The surface this binder covers is mostly a short run of helix and loop on an acyl dehydratase from Bradyrhizobium yuanmingense. Phenylalanines, isoleucines and prolines make a greasy patch there, with charged side chains around it and a neighboring strand and loops completing the site.

The target's sequence is: MAGYIDLKDYAARKGQAVGTSRWFEIDQKRINEFAEVTEDRQFIHVDPEEAAKTPFRGTIAHGFLTLSMLLPMAVDALPGINGRIMSVNYGFDKIRFVTPVPSGSKIRAHFKLVDVTPRSPMEFLTRSEVSVEIQGIEKPALIAEWLGIAHFAEPMEI

The starting design is a helical minibinder of 76 residues: SKMEEALREFLSEYYTEEEIEELMELIREAIEVQGYDEDKFFFYLLLYFRFMIEDGDPEEILREAMEFLREMIAKR

Predicted complex (target, then binder):
């Protein structure tokens, strides 16, 4: 947890790395639960015996599971913003699934602030570049440009 | 087989005929040694390449596939 920062000071970090999360384990239990909740039970995710017969050498996480972990990784990695009453997961300009995450791997996210722009006096769009690292693997699991909307109870300045 | 032809056609966009034939020989040998279902195993290789090739290094991807196949051949 990086503590709290004023919106103006956070926005001033435009173009800079703003946080890296702790490691999160993507074990087979988590993958199986995600498979059930999303109804994506393809063998490559949930059948270790058959997955071992592929060059992956075992099961891999769903790409969307890795993506879904961005929120807890961001909560861990990024500072809180003084006066923010709500944060909305607004969307993405880009998502690319680069490297499959083997079952049992640990992942963490690296965040770089692209910019913070006002949408209204109380509403600010945050744009972050995200890279999800797989421990021990050089290429990232995914890269993304992630959009959030920060809401405040009073007008703010950047 | 149809799956072998599908894999070969896909790989032709990324690899030379020599590279593809070397890989196919390893696949056929792995199938024979392990007793794998031919269509299923070619599908497993196609799945791997489709997953890896778009954002990966083709040479590295091929090397890793060949290493896996050599291990399967050695495992009798």

The binder meets the target mainly through its third and fourth helices. Each step alters the current lead, the best design so far, and is judged against it. All structures and binding changes here are computed rather than measured, and reflect how a structure prediction model rates each variant's interface.

Up, down, or flat: where does predicted binding go after Y36T? Down, and by a lot. Y36 sits in a binder loop and rests against the target's K53, whereas the much shorter threonine makes no lasting contact. Elsewhere, the binder's L45 loses its packing on target P55. Binder K40 gains a salt bridge to target E50, but also comes close to the like charge of target K53. The tyrosine may therefore help seat this whole edge of the interface, and it stays.

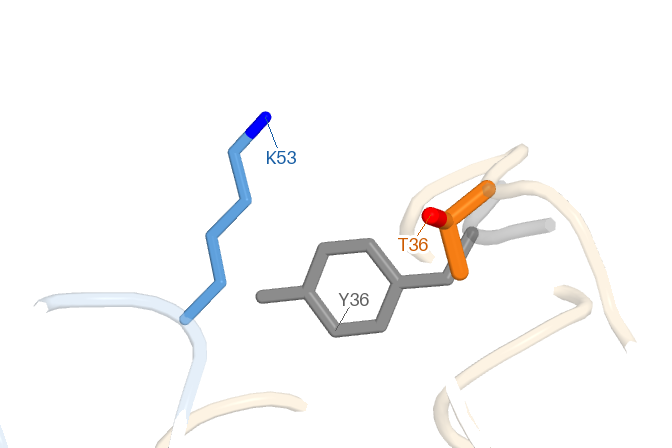
Y36T beside target K53, with the old side chain in gray, the new one in orange and the target's residues in blue. The close-ups each come from a single predicted structure, whose polar contacts are dashed; some don't hold up in repeat predictions, and the text doesn't count them.

If we swap in L47K+E60L, does the binder hold onto the target any differently? Yes, it is predicted to lose hold. In the third helix, L47 nestles against the target's F43 and I44. Lysine gives up that packing for a hydrogen bond to target Q42, which looks like a poor trade on such an oily surface. Binder position 60, in the fourth helix, has no steady contact before or after, though its share of the loss can't be separated out.

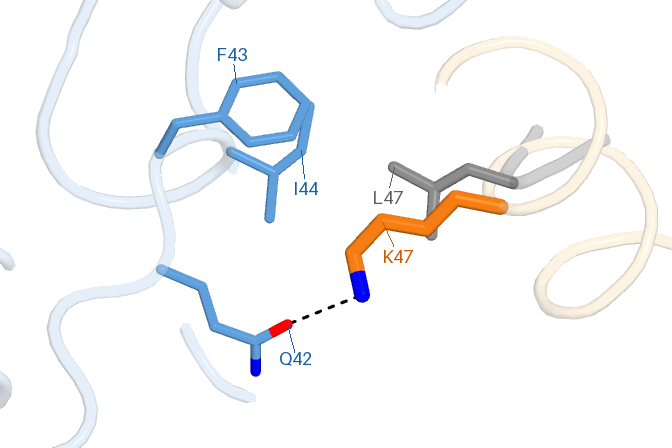
L47K with target Q42, F43 and I44.

How is binding affected by M52D+D57L? Very negatively, in the prediction. The binder's M52, in the third helix, lies against target F56 and P100, while its loop residue D57 only grazes target K139. With both changed, the model can't place the binder with confidence, so there are no new contacts to read. Putting a charged aspartate against hydrophobic rings is a plausible cause, but neither substitution is tested alone.

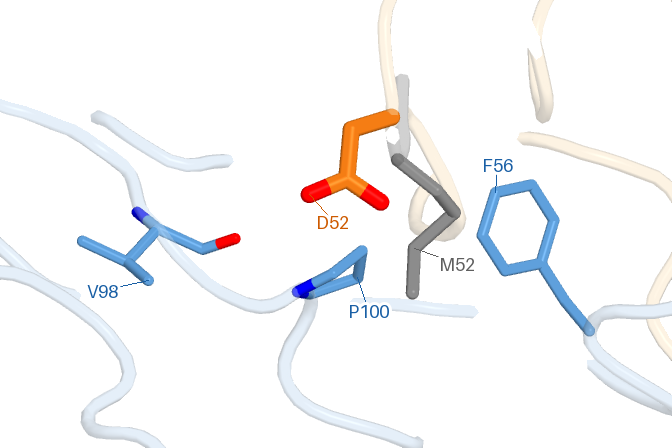
M52D laid onto the earlier design's pose, with target F56, V98 and P100.

Does F49M strengthen binding to the target? No, predicted binding gets much weaker. Neither phenylalanine nor methionine at this third-helix position makes steady contact with the target, yet the binder's M52 loses its contact with target F56. Perhaps the ring supports the binder's own fold and so positions the side chains that do touch. The contacts alone don't account for so large a drop.

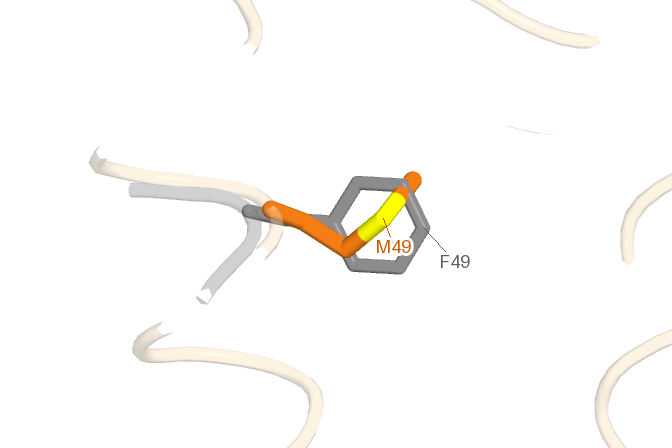
F49M in the binder, with no target residue close enough to draw.

Would the E67Q+F68L variant bind more weakly than the current lead, or more strongly? Much more weakly, the model predicts. Both positions are in the fourth helix. E67 only brushes the target's R57, but F68 spreads across target K53, T54, P55 and R57. The variant has no reliable docked arrangement. Losing the ring is the likelier cause, although this pair of changes can't establish that by itself.

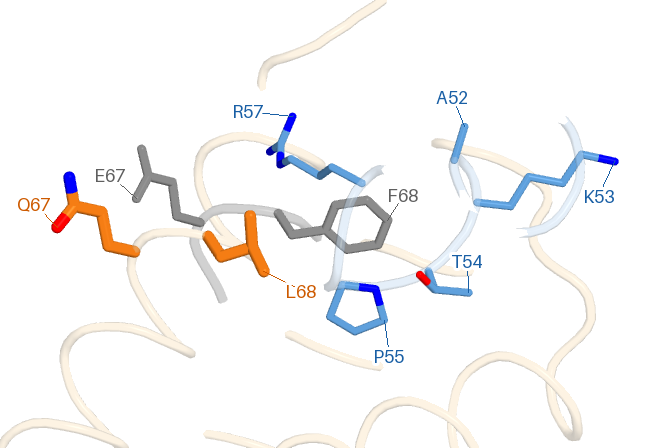
E67Q+F68L with target A52, K53, T54, P55 and R57.

Is binding up, down, or flat after F68L alone? Sharply down in the prediction, and again the binder's placement is uncertain. This substitution is thus enough to do the damage without E67Q. Leucine is hydrophobic too, but it is smaller and branched, and it probably can't cover the target's stretch from K53 to R57 the way a broad, flat ring does. The starting design remains the lead.

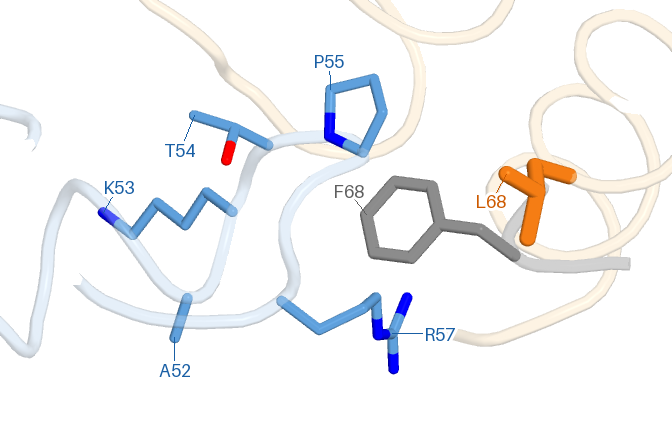
F68L with target A52, K53, T54, P55 and R57.

With L45Q swapped in, does the binder hold on any differently? Yes, it is predicted to hold on better. This third-helix position packs against target P55 as either leucine or glutamine, so the contacts don't explain the gain. One possibility is that the spot is partly exposed, and glutamine can touch the proline with its methylene groups while offering its amide to water. L45Q is carried forward in the new lead.

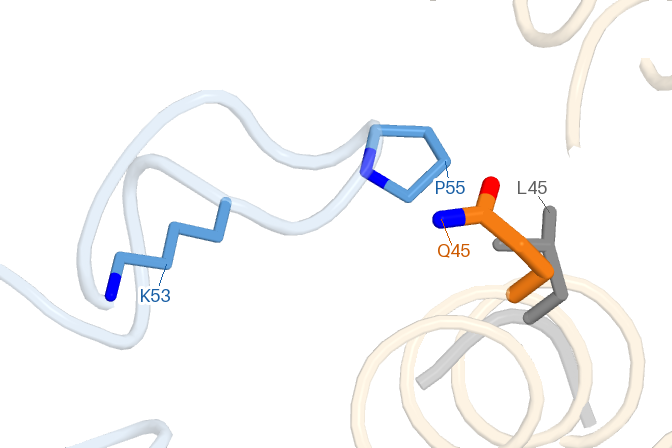
L45Q near target K53 and P55.

What does E67D do to binding? Nothing much, according to the model. Aspartate keeps the negative charge on a side chain one carbon shorter, and like glutamate it only skims the target's R57. So marginal a contact seems indifferent to the change in reach. The current lead keeps E67.

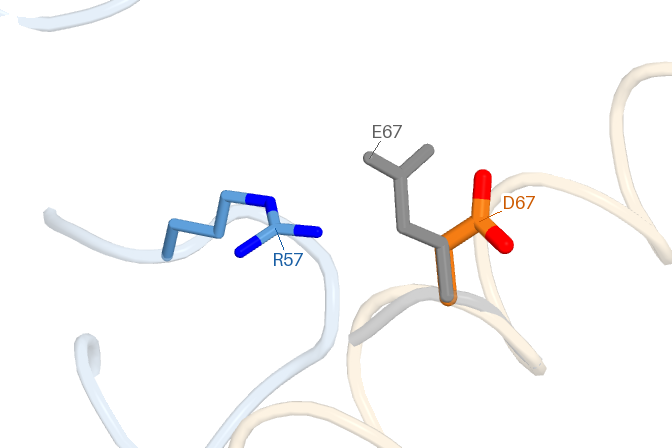
E67D beside target R57.

Does E5K tighten the binder's grip? No, predicted binding stays about the same. Position 5 is in the binder's first helix and has no steady contact with the target in either form, which is presumably why even a reversal of charge matters so little. The substitution is not kept.

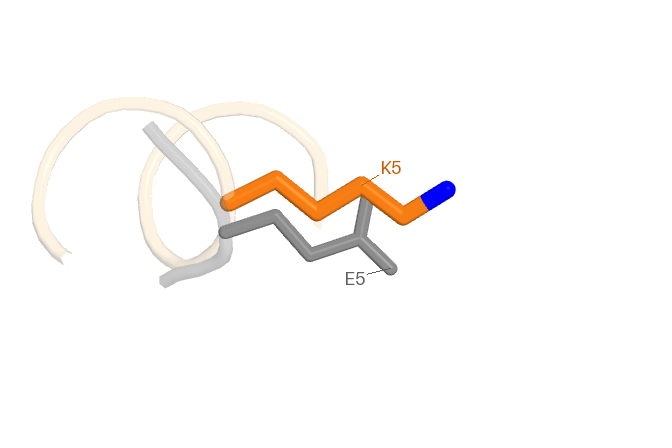
E5K in the binder, with no target residue near enough to show.

Would Y36W+E67Q bind more weakly or more strongly than the current lead? More weakly, by the model's estimate. Tryptophan still leans on target K53, and glutamine still only brushes target R57, so the contacts offer no clear reason. The bulkier ring may fit the binder's loop less well, or removing a negative charge near the arginine may cost some attraction. Neither substitution can be singled out, and both are dropped.

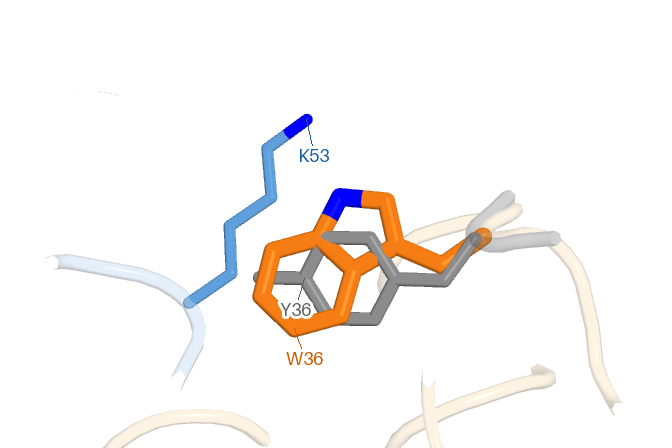
Y36W beside target K53.

Up, down, or flat: how does binding move after Y44F? Down, as modelled. In the third helix, Y44 packs against target F43, K53 and T54 and makes a hydrogen bond to target E50. Phenylalanine preserves the packing but lacks the hydroxyl, so the hydrogen bond goes. A new salt bridge from binder K40 to target E50 evidently doesn't make up for it, which suggests that the hydroxyl itself is valuable here.

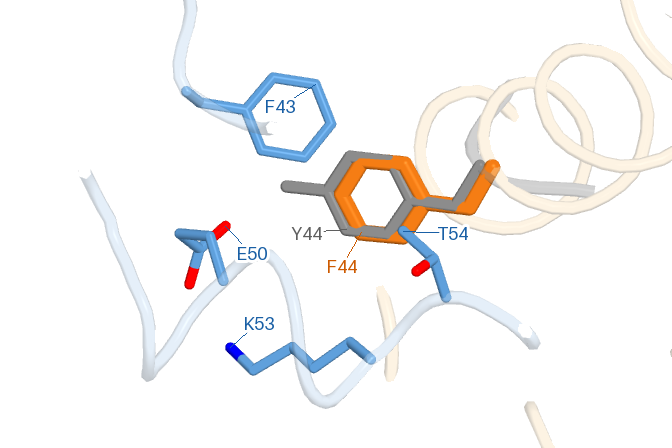
Y44F with target F43, E50, K53 and T54.

If we swap in M66L, does the binder's hold change? Not really; the prediction is much the same as before. This fourth-helix position has no lasting contact with the target as either residue, and one medium-sized hydrophobic side chain apparently stands in for the other. The current lead keeps M66.

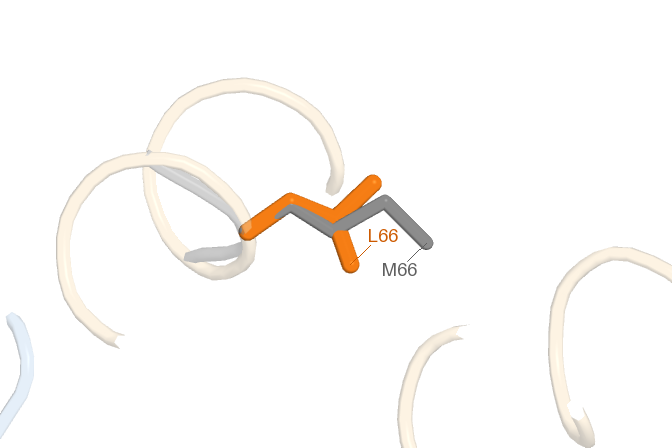
M66L in the binder, with no target residue within drawing range.

How is binding affected by F68L now that the lead carries Q45? Negatively, and the predicted loss is again large. With the ring gone from target K53, T54, P55 and R57, the model once more finds no trustworthy way to dock the binder. Whatever glutamine adds at binder position 45, it doesn't make F68 dispensable.

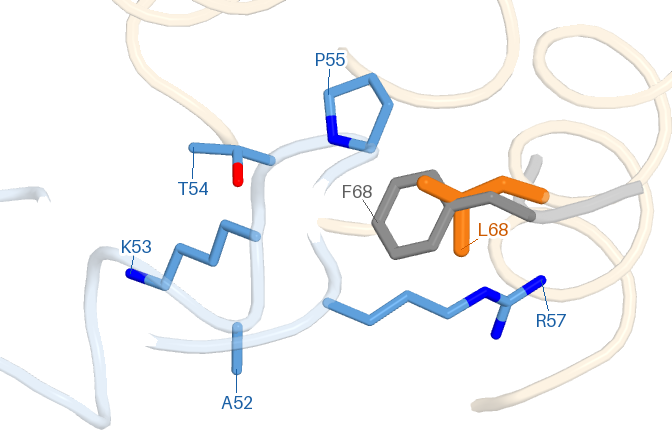
F68L alongside target A52, K53, T54, P55 and R57.

Does F51M strengthen binding? Yes, it strengthens predicted binding. At this third-helix position, both phenylalanine and methionine sit against target F56 and I60. Since the partners are unchanged, the reason has to be inferred: a slimmer, flexible chain may settle against them more comfortably than a rigid ring, while keeping the contact hydrophobic. F51M joins L45Q in the current lead.

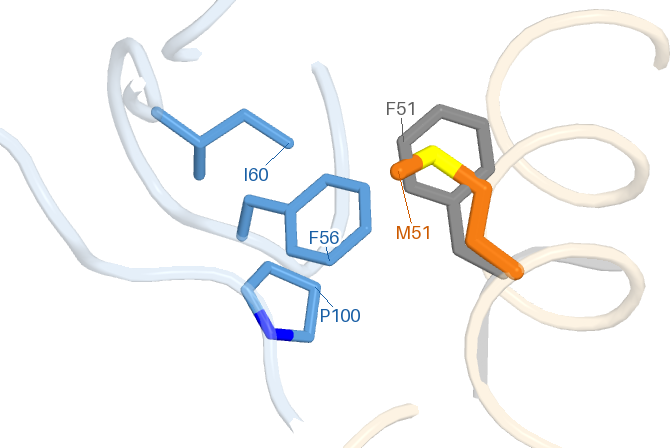
F51M with target F56, I60 and P100.

Would Q45M+M51W make a weaker binder than the current lead, or a stronger one? A weaker one is expected. Methionine at 45 still touches target P55, and tryptophan at 51 still touches target F56 and I60, so the contacts don't reveal the cause. The result fits a preference for a polar side chain at 45 and a slender one at 51, but either change could be responsible. The lead retains Q45 and M51.

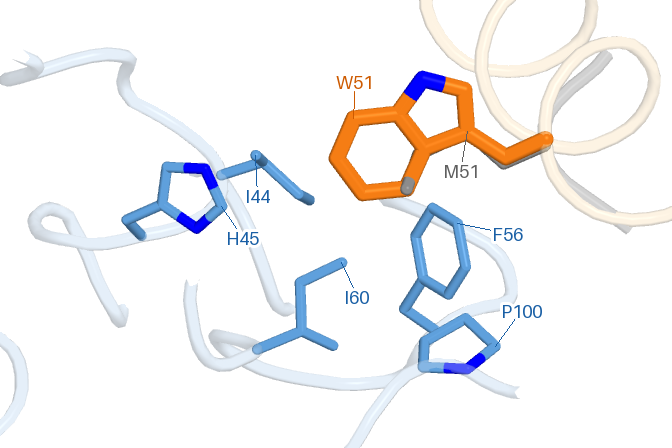
M51W with target I44, H45, F56, I60 and P100.

Does binding go up, go down, or stay flat after Y48V? It goes far down in the prediction. Y48, in the middle of the third helix, lies against target P55 and F56. Valine reaches the same residues, but two other contacts in the current lead disappear: binder F41 with target K53, and binder D55 with target V98. A small, branched side chain offers less surface and suits a helix less well, so it may let the whole binder shift.

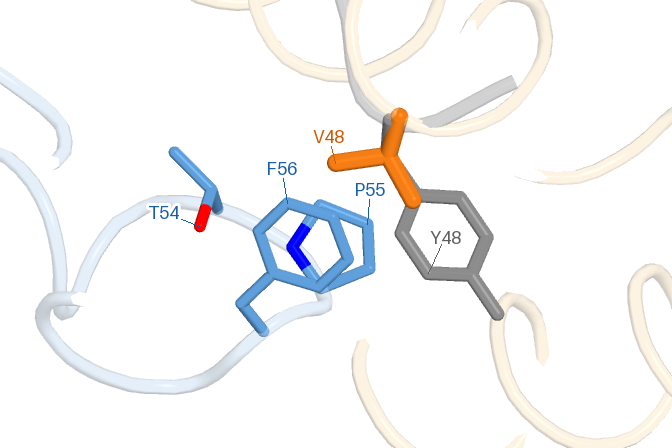
Y48V with target T54, P55 and F56.

If we swap in S12R+A65V, does the binder hold the target any differently? Yes, its modelled hold improves. In the fourth helix, A65 scarcely reaches target P55, whereas valine's extra methyl groups bring it into proper packing with the proline. Position 12, in the binder's first helix, has no steady contact as serine or arginine. The contacts point toward the valine, although without separate variants the gain belongs to the pair. Both are kept.

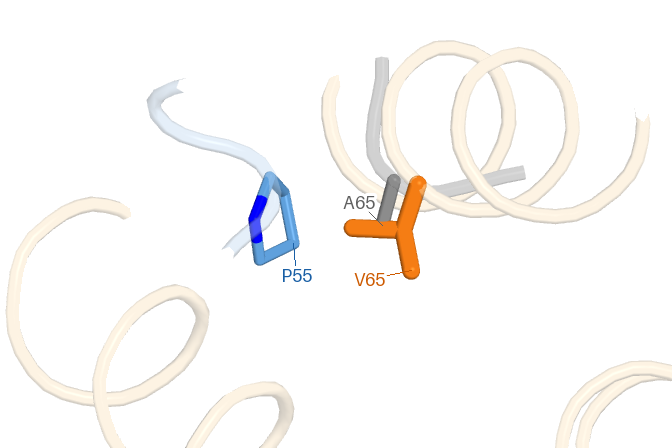
A65V beside target P55.

The best design overall is therefore S12R+L45Q+F51M+A65V. It is predicted to bind far better than the starting design, and the model is confident in its interface.

Its sequence is: SKMEEALREFLREYYTEEEIEELMELIREAIEVQGYDEDKFFFYQLLYFRMMIEDGDPEEILREVMEFLREMIAKR

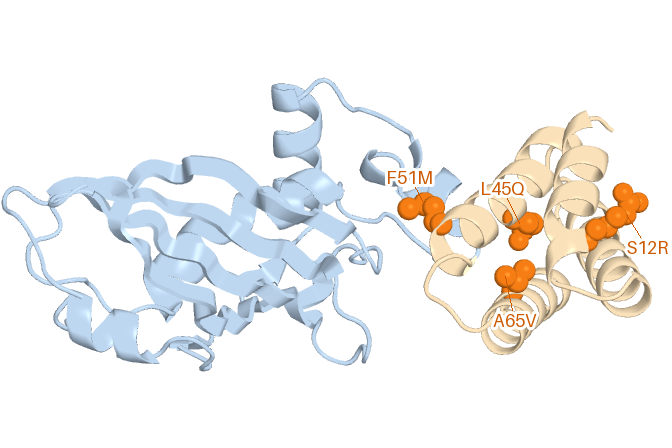
The whole final complex, with the target in pale blue, the binder in pale orange and the side chains that differ from the start as orange spheres.

What the predictions favor against this target is a set of aromatic side chains around its stretch from K53 to R57. The binder's Y36 rests on target K53, Y48 on target P55 and F56, and F68 across much of that stretch, while Y44 adds both a ring and a hydroxyl for target E50. Beside them, the favored design has nonpolar side chains: L47 against target F43 and I44, M51 against target F56, I60 and P100, and M52 against target F56 and P100. Around target P55, the predictions prefer glutamine to leucine at binder position 45, and favor valine at 65, at least together with R12. Salt bridges from binder D55 to target R96 and from binder E71 to target R57 round out the modelled interface, though no step tests them.

The predictions argue against shrinking the rings at binder positions 36, 48 and 68, or removing the hydroxyl at 44. With less certainty, because those changes come in pairs, they also discourage charges at 47 and 52 and tryptophan at 36 or 51. And they favor leaving the binder's F49 in place, since a side chain can matter to the modelled interface without steadily touching the target.